The target is SoxZ from Arcobacteraceae, part of the carrier complex used in bacterial thiosulfate oxidation. The site spans a patch of β-strands, an adjoining loop and a helical stretch, and the binder is a 122-residue nanobody. Every structure and binding effect here is computed, not measured.

Target sequence: MSVKEINLKEHGNFIYGTLDGVDFVPSGVIRENNQAYSASVKLKFIMKSTVVKEINGTQIPTIRANSQIIKIECKDEELPALALKYNDLVGKDLLINYGGRDGDTFKLQNEKDIINIK

Starting nanobody: QVQLVESGGGSVQAGGSLRLSCAASGSIGIANVYGWYRQAPGKQRELVAAIFEDGITYYADFVKGRFTISRDNAKNTVYLQMNSLKPEDTAVYYCKALDFSTGGRFGATTYWGQGTQVTVSS

Folding the sequences together gives this model.
Amino acid sequence: MSVKEINLKEHGNFIYGTLDGVDFVPSGVIRENNQAYSASVKLKFIMKSTVVKEINGTQIPTIRANSQIIKIECKDEELPALALKYNDLVGKDLLINYGGRDGDTFKLQNEKDIINIK
Amino acid sequence: QVQLVESGGGSVQAGGSLRLSCAASGSIGIANVYGWYRQAPGKQRELVAAIFEDGITYYADFVKGRFTISRDNAKNTVYLQMNSLKPEDTAVYYCKALDFSTGGRFGATTYWGQGTQVTVSS
Repeated sequence: MSVKEINLKEHGNFIYGTLDGVDFVPSGVIRENNQAYSASVKLKFIMKSTVVKEINGTQIPTIRANSQIIKIECKDEELPALALKYNDLVGKDLLINYGGRDGDTFKLQNEKDIINIK
Repeated sequence: QVQLVESGGGSVQAGGSLRLSCAASGSIGIANVYGWYRQAPGKQRELVAAIFEDGITYYADFVKGRFTISRDNAKNTVYLQMNSLKPEDTAVYYCKALDFSTGGRFGATTYWGQGTQVTVSS
């Protein structure tokens, strides 16, 4: 078994999961209060684990999944490149340092804190 | 069954120009993002330019001021105008598209072209 070395840059909250998909939002204005918002790329992560259920004396593996969305704020001119970059990572396992919340969505602390594990 | 087909590659002298085209074959909607990548022998594939459906563009530093990406949504085609070409621009150029219309939110479909050779001689 090989050992994979990961050099973390900062302390923080980390999520480990598979990138399931990417979405993107250009900058704009919220109509209700005229608040401007930055462009962003949103990363949907799936965290899967296997639990074993016993049915009639037989142990059956069952998959449990949870998801989390991480938001990466960016400039409009960065959006096309970031969307392409992260879409290339769909299906990969990533370790991400995240912080701050916008509702149920967490924000990325630092772009350099996205580590491709597999 | 959608394919991206690149054209416009070829050989040119340094300082010359080429225009690459990437057209979708089949019934693809308007892709949300197009990107041009290149890969020189022995090197990693790298992003050259990208264009978003609303016209926002991105250019790698090594091509700024020399290359222009554009799209024609009526023809479902993206272009890369390459001016002031250098021998270092010699590579296979690939077109990439992301289409969210078929996969819904978070479910982009990715398309790649087969590539077109660009050779710039000194």

Numbering runs sequentially along each chain rather than by an antibody scheme. Each step edits the baseline, the best nanobody so far.

## Step 1: F106M

The binder's Phe106, in CDR3, lies across the target's strands, against Gly21, Val22, Asp23, Lys42, Lys44 and Ile69. From what the model says, F106M likely diminishes binding, so we keep the baseline. The variant cannot be placed reliably. Methionine is hydrophobic too, but a flexible chain probably covers this broad patch less well than a flat ring.

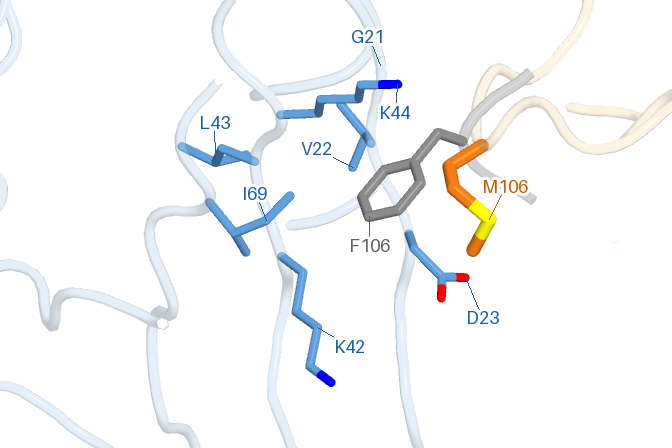
F106M near target Gly21 to Asp23, Lys42 to Lys44 and Ile69, with the old side chain gray, the new one orange and target residues blue. Throughout, dashed lines are the polar contacts of just the one model drawn; some don't hold up in repeat predictions, and the text doesn't count them.

## Step 2: I56K

Ile56, in CDR2, rests on the target's Asp76 and Pro80. With I56K present, the binder's hold is predicted to stay about the same, and the baseline stands. Lysine keeps the Asp76 contact, without a salt bridge, and gives up Pro80, which suggests a forgiving position.

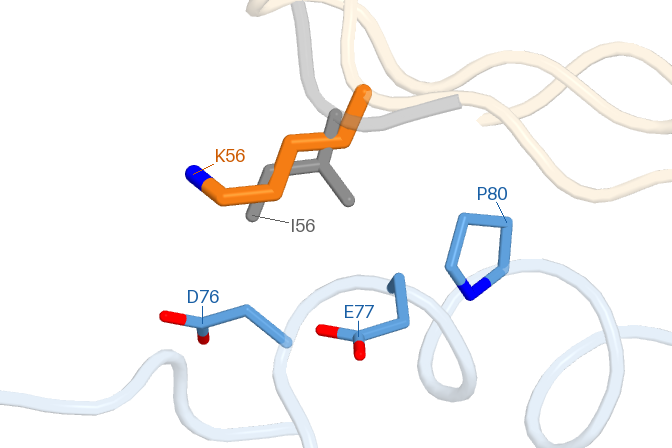
I56K with target Asp76, Glu77 and Pro80.

## Step 3: G35Y and F100W

Gly35, in CDR1, grazes target Leu84, while Phe100, in CDR3, sits against target Val22 and Phe24. Per the model, G35Y with F100W probably lowers affinity sharply, and both are dropped. No dependable binding mode emerges. Both edits add bulk, so crowding is plausible, but we cannot say which is responsible.

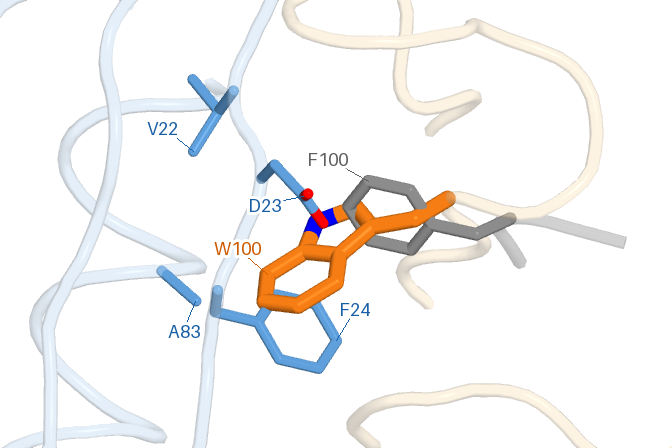
F100W, overlaid on the earlier pose, with target Val22, Asp23, Phe24 and Ala83.

## Step 4: T57N

Thr57, in CDR2, only brushes target Glu77. Put simply, T57N is expected to leave the binder sticking much as before, so it is not adopted. Asparagine is just as peripheral, and binder Leu98 loses target Ala83 at no evident cost. This side chain seems to contribute little.

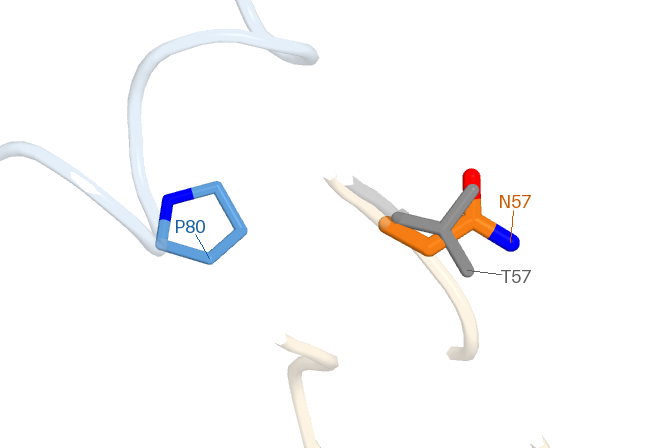
T57N with target Pro80.

## Step 5: N32G and D54Y

Asn32, in CDR1, leans on target Phe24, and Asp54, in CDR2, skims target Pro26. Relative to the baseline, N32G with D54Y gives a roughly equivalent binder in the model, and neither is kept. Neither new residue stays in touch with the target, so the original contacts look dispensable.

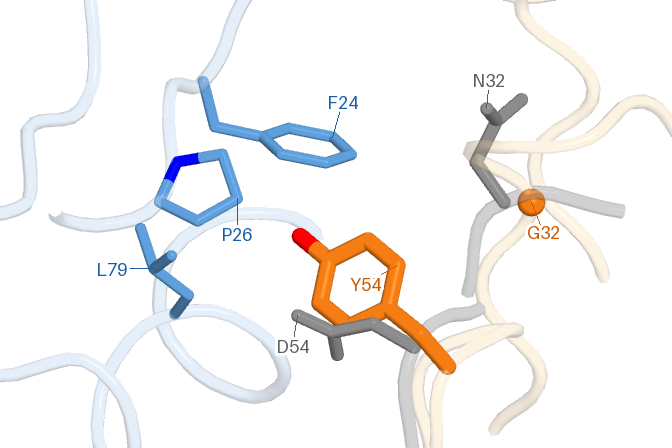
N32G and D54Y with target Phe24, Pro26 and Leu79.

## Step 6: K96A

Lys96, at the base of CDR3, forms a salt bridge with target Asp88, lies against target Leu84 and hydrogen-bonds to its backbone. For K96A, predicted binding is lower, so lysine stays. The binder's position becomes uncertain. Alanine has neither the reach nor the charge for these interactions, which probably help fasten the binder to the helix.

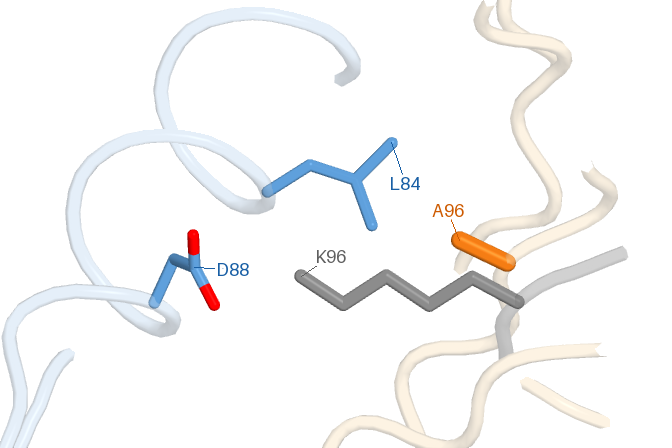
K96A with target Leu84 and Asp88.

## Step 7: F100I and F106E

Binder Phe100 touches target Val22 and Phe24, and Phe106 covers the strand patch. The model says F100I with F106E likely weakens binding, and we discard the pair. It yields no trustworthy pose. Glutamate removes the ring and brings negative charge near target Asp23, so step 1 makes it a suspect, though the edits are not separated.

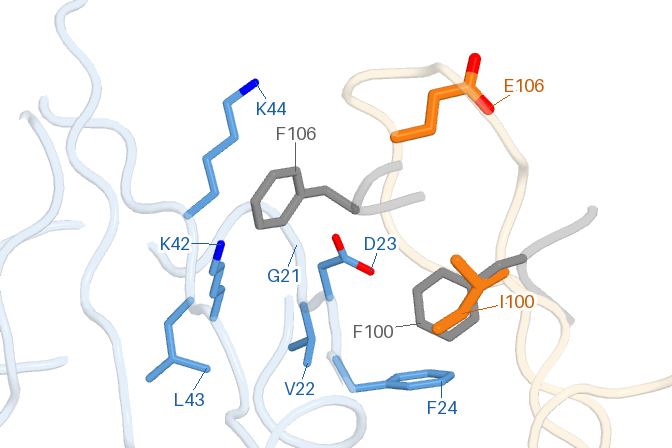
F100I and F106E, overlaid on the earlier pose, with target Gly21 to Phe24 and Lys42 to Leu43 and Lys44.

## Step 8: I51L

Ile51, in CDR2, makes glancing contact with target Pro80. With I51L in place, the predicted grip is essentially unchanged, as is the baseline. Leucine is equally marginal. Binder Tyr58 picks up Pro80 and Leu98 loses target Ala83, apparently minor adjustments to a conservative swap.

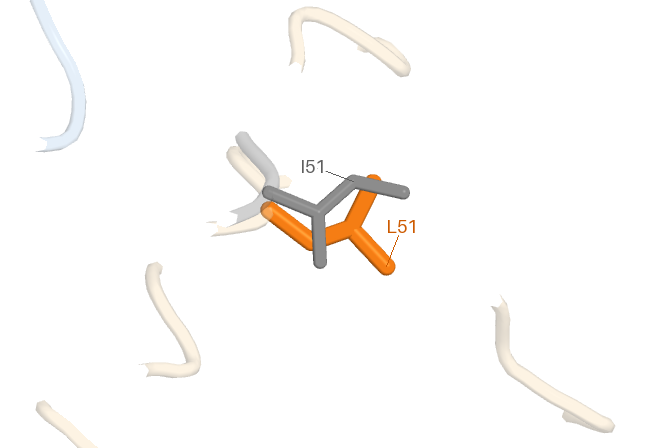
I51L, with no target residue close enough to draw.

## Step 9: Y58V

Tyr58, in CDR2, lies against Ala81 on the target's helix. Per the model, Y58V probably cuts affinity severely, so tyrosine stays. The complex is no longer placed with confidence. Short, branched valine presumably cannot reach the surface that the ring covers, and a modest-looking contact can evidently matter a great deal.

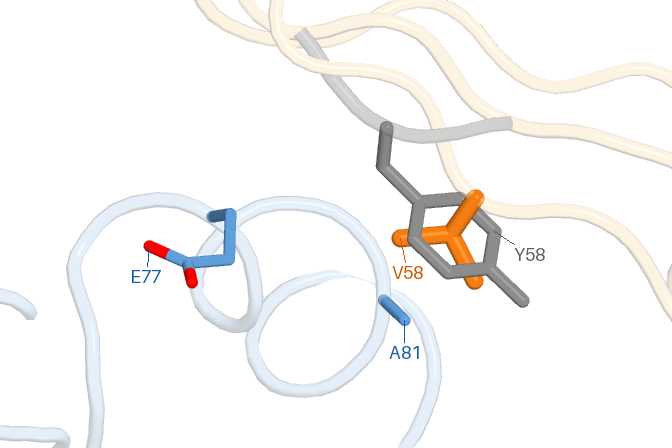
Y58V with target Glu77 and Ala81.

## Step 10: A31M and G107R

Neither Ala31, in CDR1, nor Gly107, in CDR3, has a lasting contact with the target. In short, A31M with G107R is predicted to make the binder stick more tightly, and this becomes the baseline.

Met31 stays clear of the target, while Arg107 just reaches target Asp20. Binder Phe106 gains a backbone-to-backbone hydrogen bond with target Val22, and Leu98 loses target Ala83. A better-seated CDR3 with positive charge near Asp20 could explain the gain, but neither edit is tested alone.

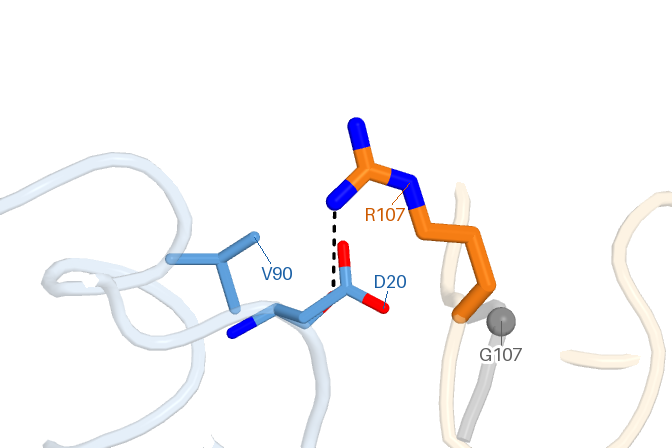
G107R with target Asp20 and Val90.

## Step 11: R107K

The binder's Arg107 lightly touches target Asp20. Against the baseline, R107K makes a comparable binder by prediction, so arginine remains. Lysine brushes Asp20 in the same way. If charge matters here, either basic residue seems able to supply it.

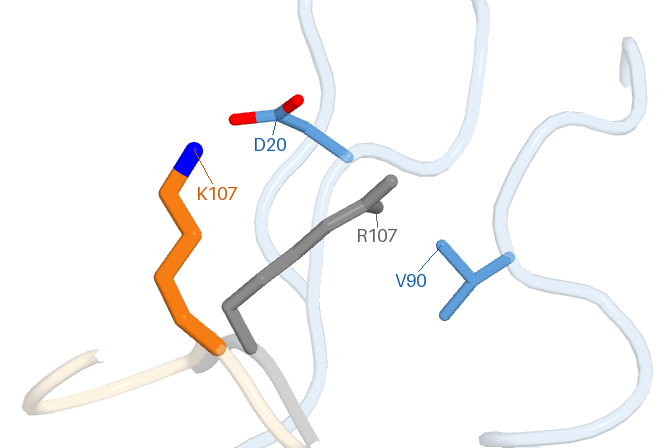
R107K with target Asp20 and Val90.

## Step 12: F100K

Binder Phe100 sits on target Val22 and Phe24, close to Asp23. For F100K, computed binding is higher, and the edit joins the baseline. Lysine keeps the Phe24 contact and adds a salt bridge to Asp23, while binder Leu98 also reaches Phe24. It probably suits this mixed surface because its methylenes can lie on the ring while its amine meets the carboxylate, something the tryptophan and isoleucine tried earlier cannot offer.

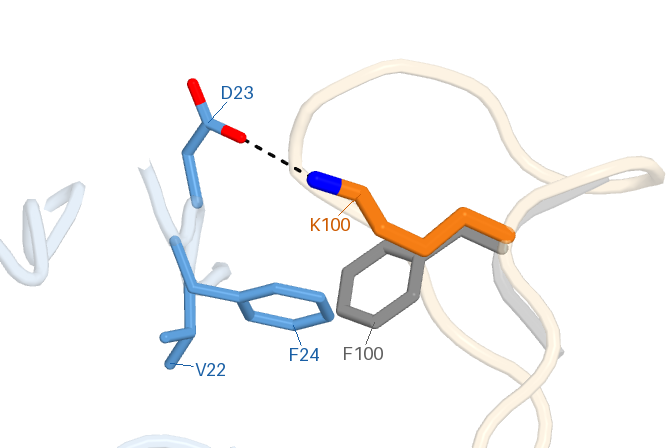
F100K with target Val22, Asp23 and Phe24.

## Step 13: F52L

Phe52, in CDR2, contacts the target's Phe24, Pro26 and Leu79. From what the model says, F52L likely enhances binding, and we carry it forward.

Leucine keeps Phe24 and Leu79 and trades Pro26 for Pro80. Binder Ile56 takes up Pro26, and framework residues Tyr37 and Leu47 now meet target Leu84, though Val33 loses Pro80 and Leu98 loses Phe24. The smaller side chain may let the binder settle more snugly against the helix.

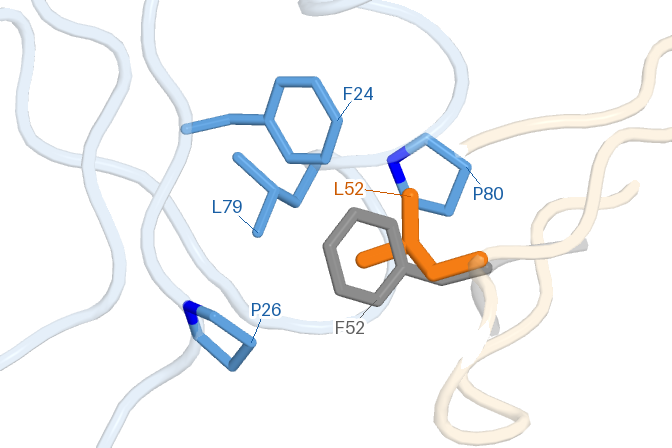
F52L with target Phe24, Pro26, Leu79 and Pro80.

## Step 14: Y58F

Binder Tyr58 now covers target Pro80 and Ala81. Provided Y58F is the only change, the modelled hold stays about level, and we retain tyrosine. Phenylalanine makes the same contacts. Taken with the valine result, this suggests that the ring matters and the hydroxyl is optional.

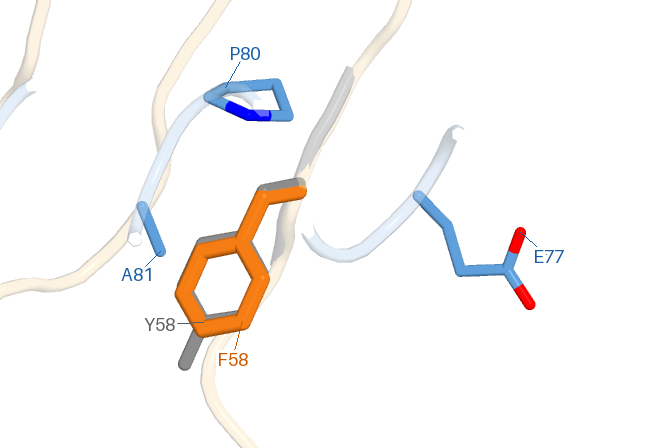
Y58F with target Glu77, Pro80 and Ala81.

## Step 15: G35S

Binder Gly35 sits at the edge of contact with target Leu84. Per the model, G35S probably does little to affinity, and glycine stays. Serine meets Leu84 more fully, but binder Tyr37 loses that residue and Ala50 loses target Pro80. A small side chain seems to fit, with gains and losses roughly cancelling.

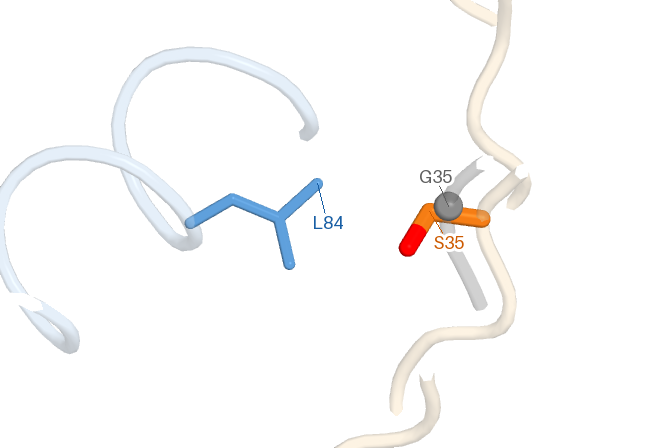
G35S with target Leu84.

## Step 16: L52F and T110Y

Binder Leu52 nestles against target Phe24, Leu79 and Pro80, and Thr110, in CDR3, hydrogen-bonds to target Asn87. Put simply, L52F with T110Y is expected to make the binder stick less tightly, so the baseline stands.

Phe52 touches the same residues as leucine, and Tyr110 rests on Asn87 without the hydrogen bond. Binder Tyr37 and Lys96 gain hydrogen bonds to target Asp88 and Asn87 respectively, and Val33 regains Pro80. However, Tyr37 and Leu47 lose Leu84, and Ile56 loses Pro26. This undoes the packing gained in step 13, which implicates the phenylalanine, though T110Y may contribute.

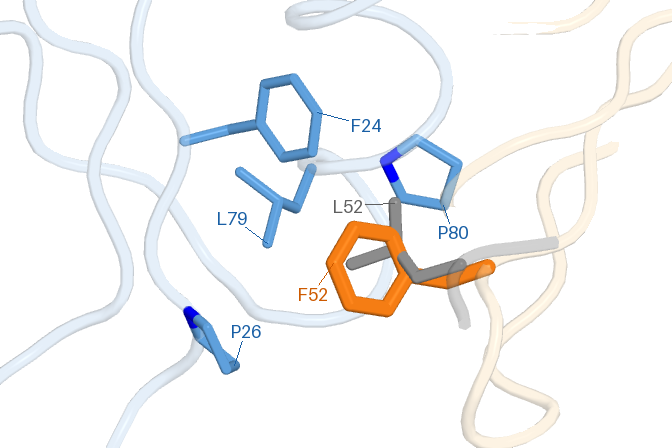
L52F with target Phe24, Pro26, Leu79 and Pro80.

## Step 17: A50I

Ala50, in CDR2, sits directly against target Pro80. Relative to the baseline, A50I makes a far poorer binder in the model, and it is rejected. No convincing pose is found. There is probably room for little more than a methyl group, so isoleucine would push the helix away.

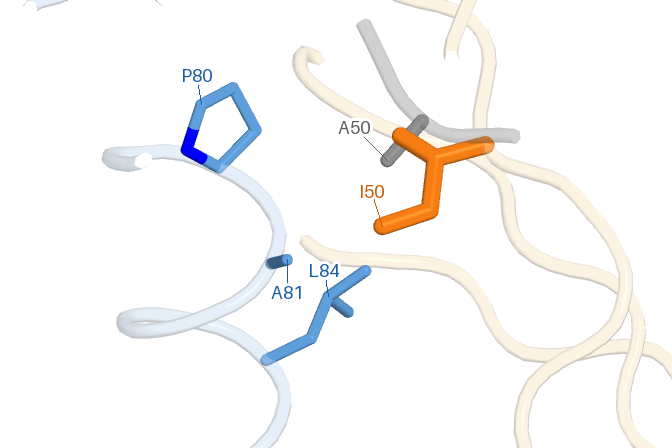
A50I with target Pro80, Ala81 and Leu84.

## The resulting design

The best design is the one from step 13, carrying A31M, F52L, F100K and G107R. It is predicted to bind far better than the starting nanobody, with moderate confidence in the interface. In its final model, binder Arg107 forms a salt bridge with target Asp20, and Lys100 also hydrogen-bonds to the backbone of target Val22.

Final sequence: QVQLVESGGGSVQAGGSLRLSCAASGSIGIMNVYGWYRQAPGKQRELVAAILEDGITYYADFVKGRFTISRDNAKNTVYLQMNSLKPEDTAVYYCKALDKSTGGRFRATTYWGQGTQVTVSS

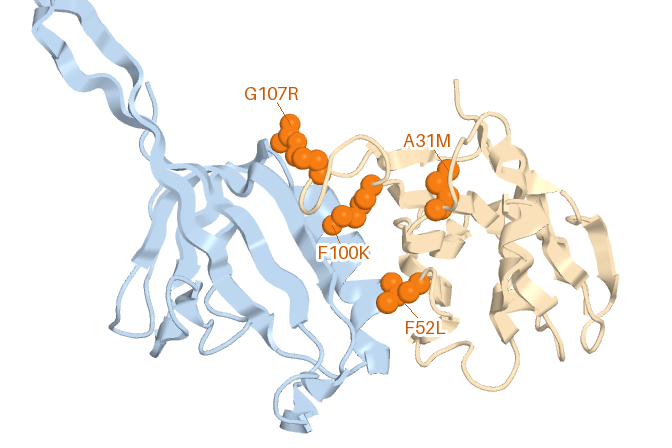
The final complex, with the target pale blue, the binder pale orange and side chains that differ from the start as orange spheres.

## What SoxZ wants from a binder

On the target's strands, the predictions favor phenylalanine at binder position 106, with basic residues around it. Lys100 and Arg105 pair with target Asp23, although Arg105 also lies near the like-charged target Lys42. Either arginine or lysine serves at 107, beside target Asp20.

Along the helix, they favor a close hydrophobic fit around target Leu79, Pro80, Ala81 and Leu84: leucine at binder position 52, an aromatic ring at 58, alanine at 50 and glycine or serine at 35. Binder Lys96 supplies the charge for target Asp88, and Thr110 a hydrogen bond to target Asn87. Binder positions 32, 51, 54, 56 and 57 tolerate the substitutions tried, without gain.

The predictions argue against removing the rings at 58 and 106, trimming Lys96 or adding bulk at 50. Large aromatics at 35, 100 and 110 also warrant caution, though each was introduced only alongside another edit.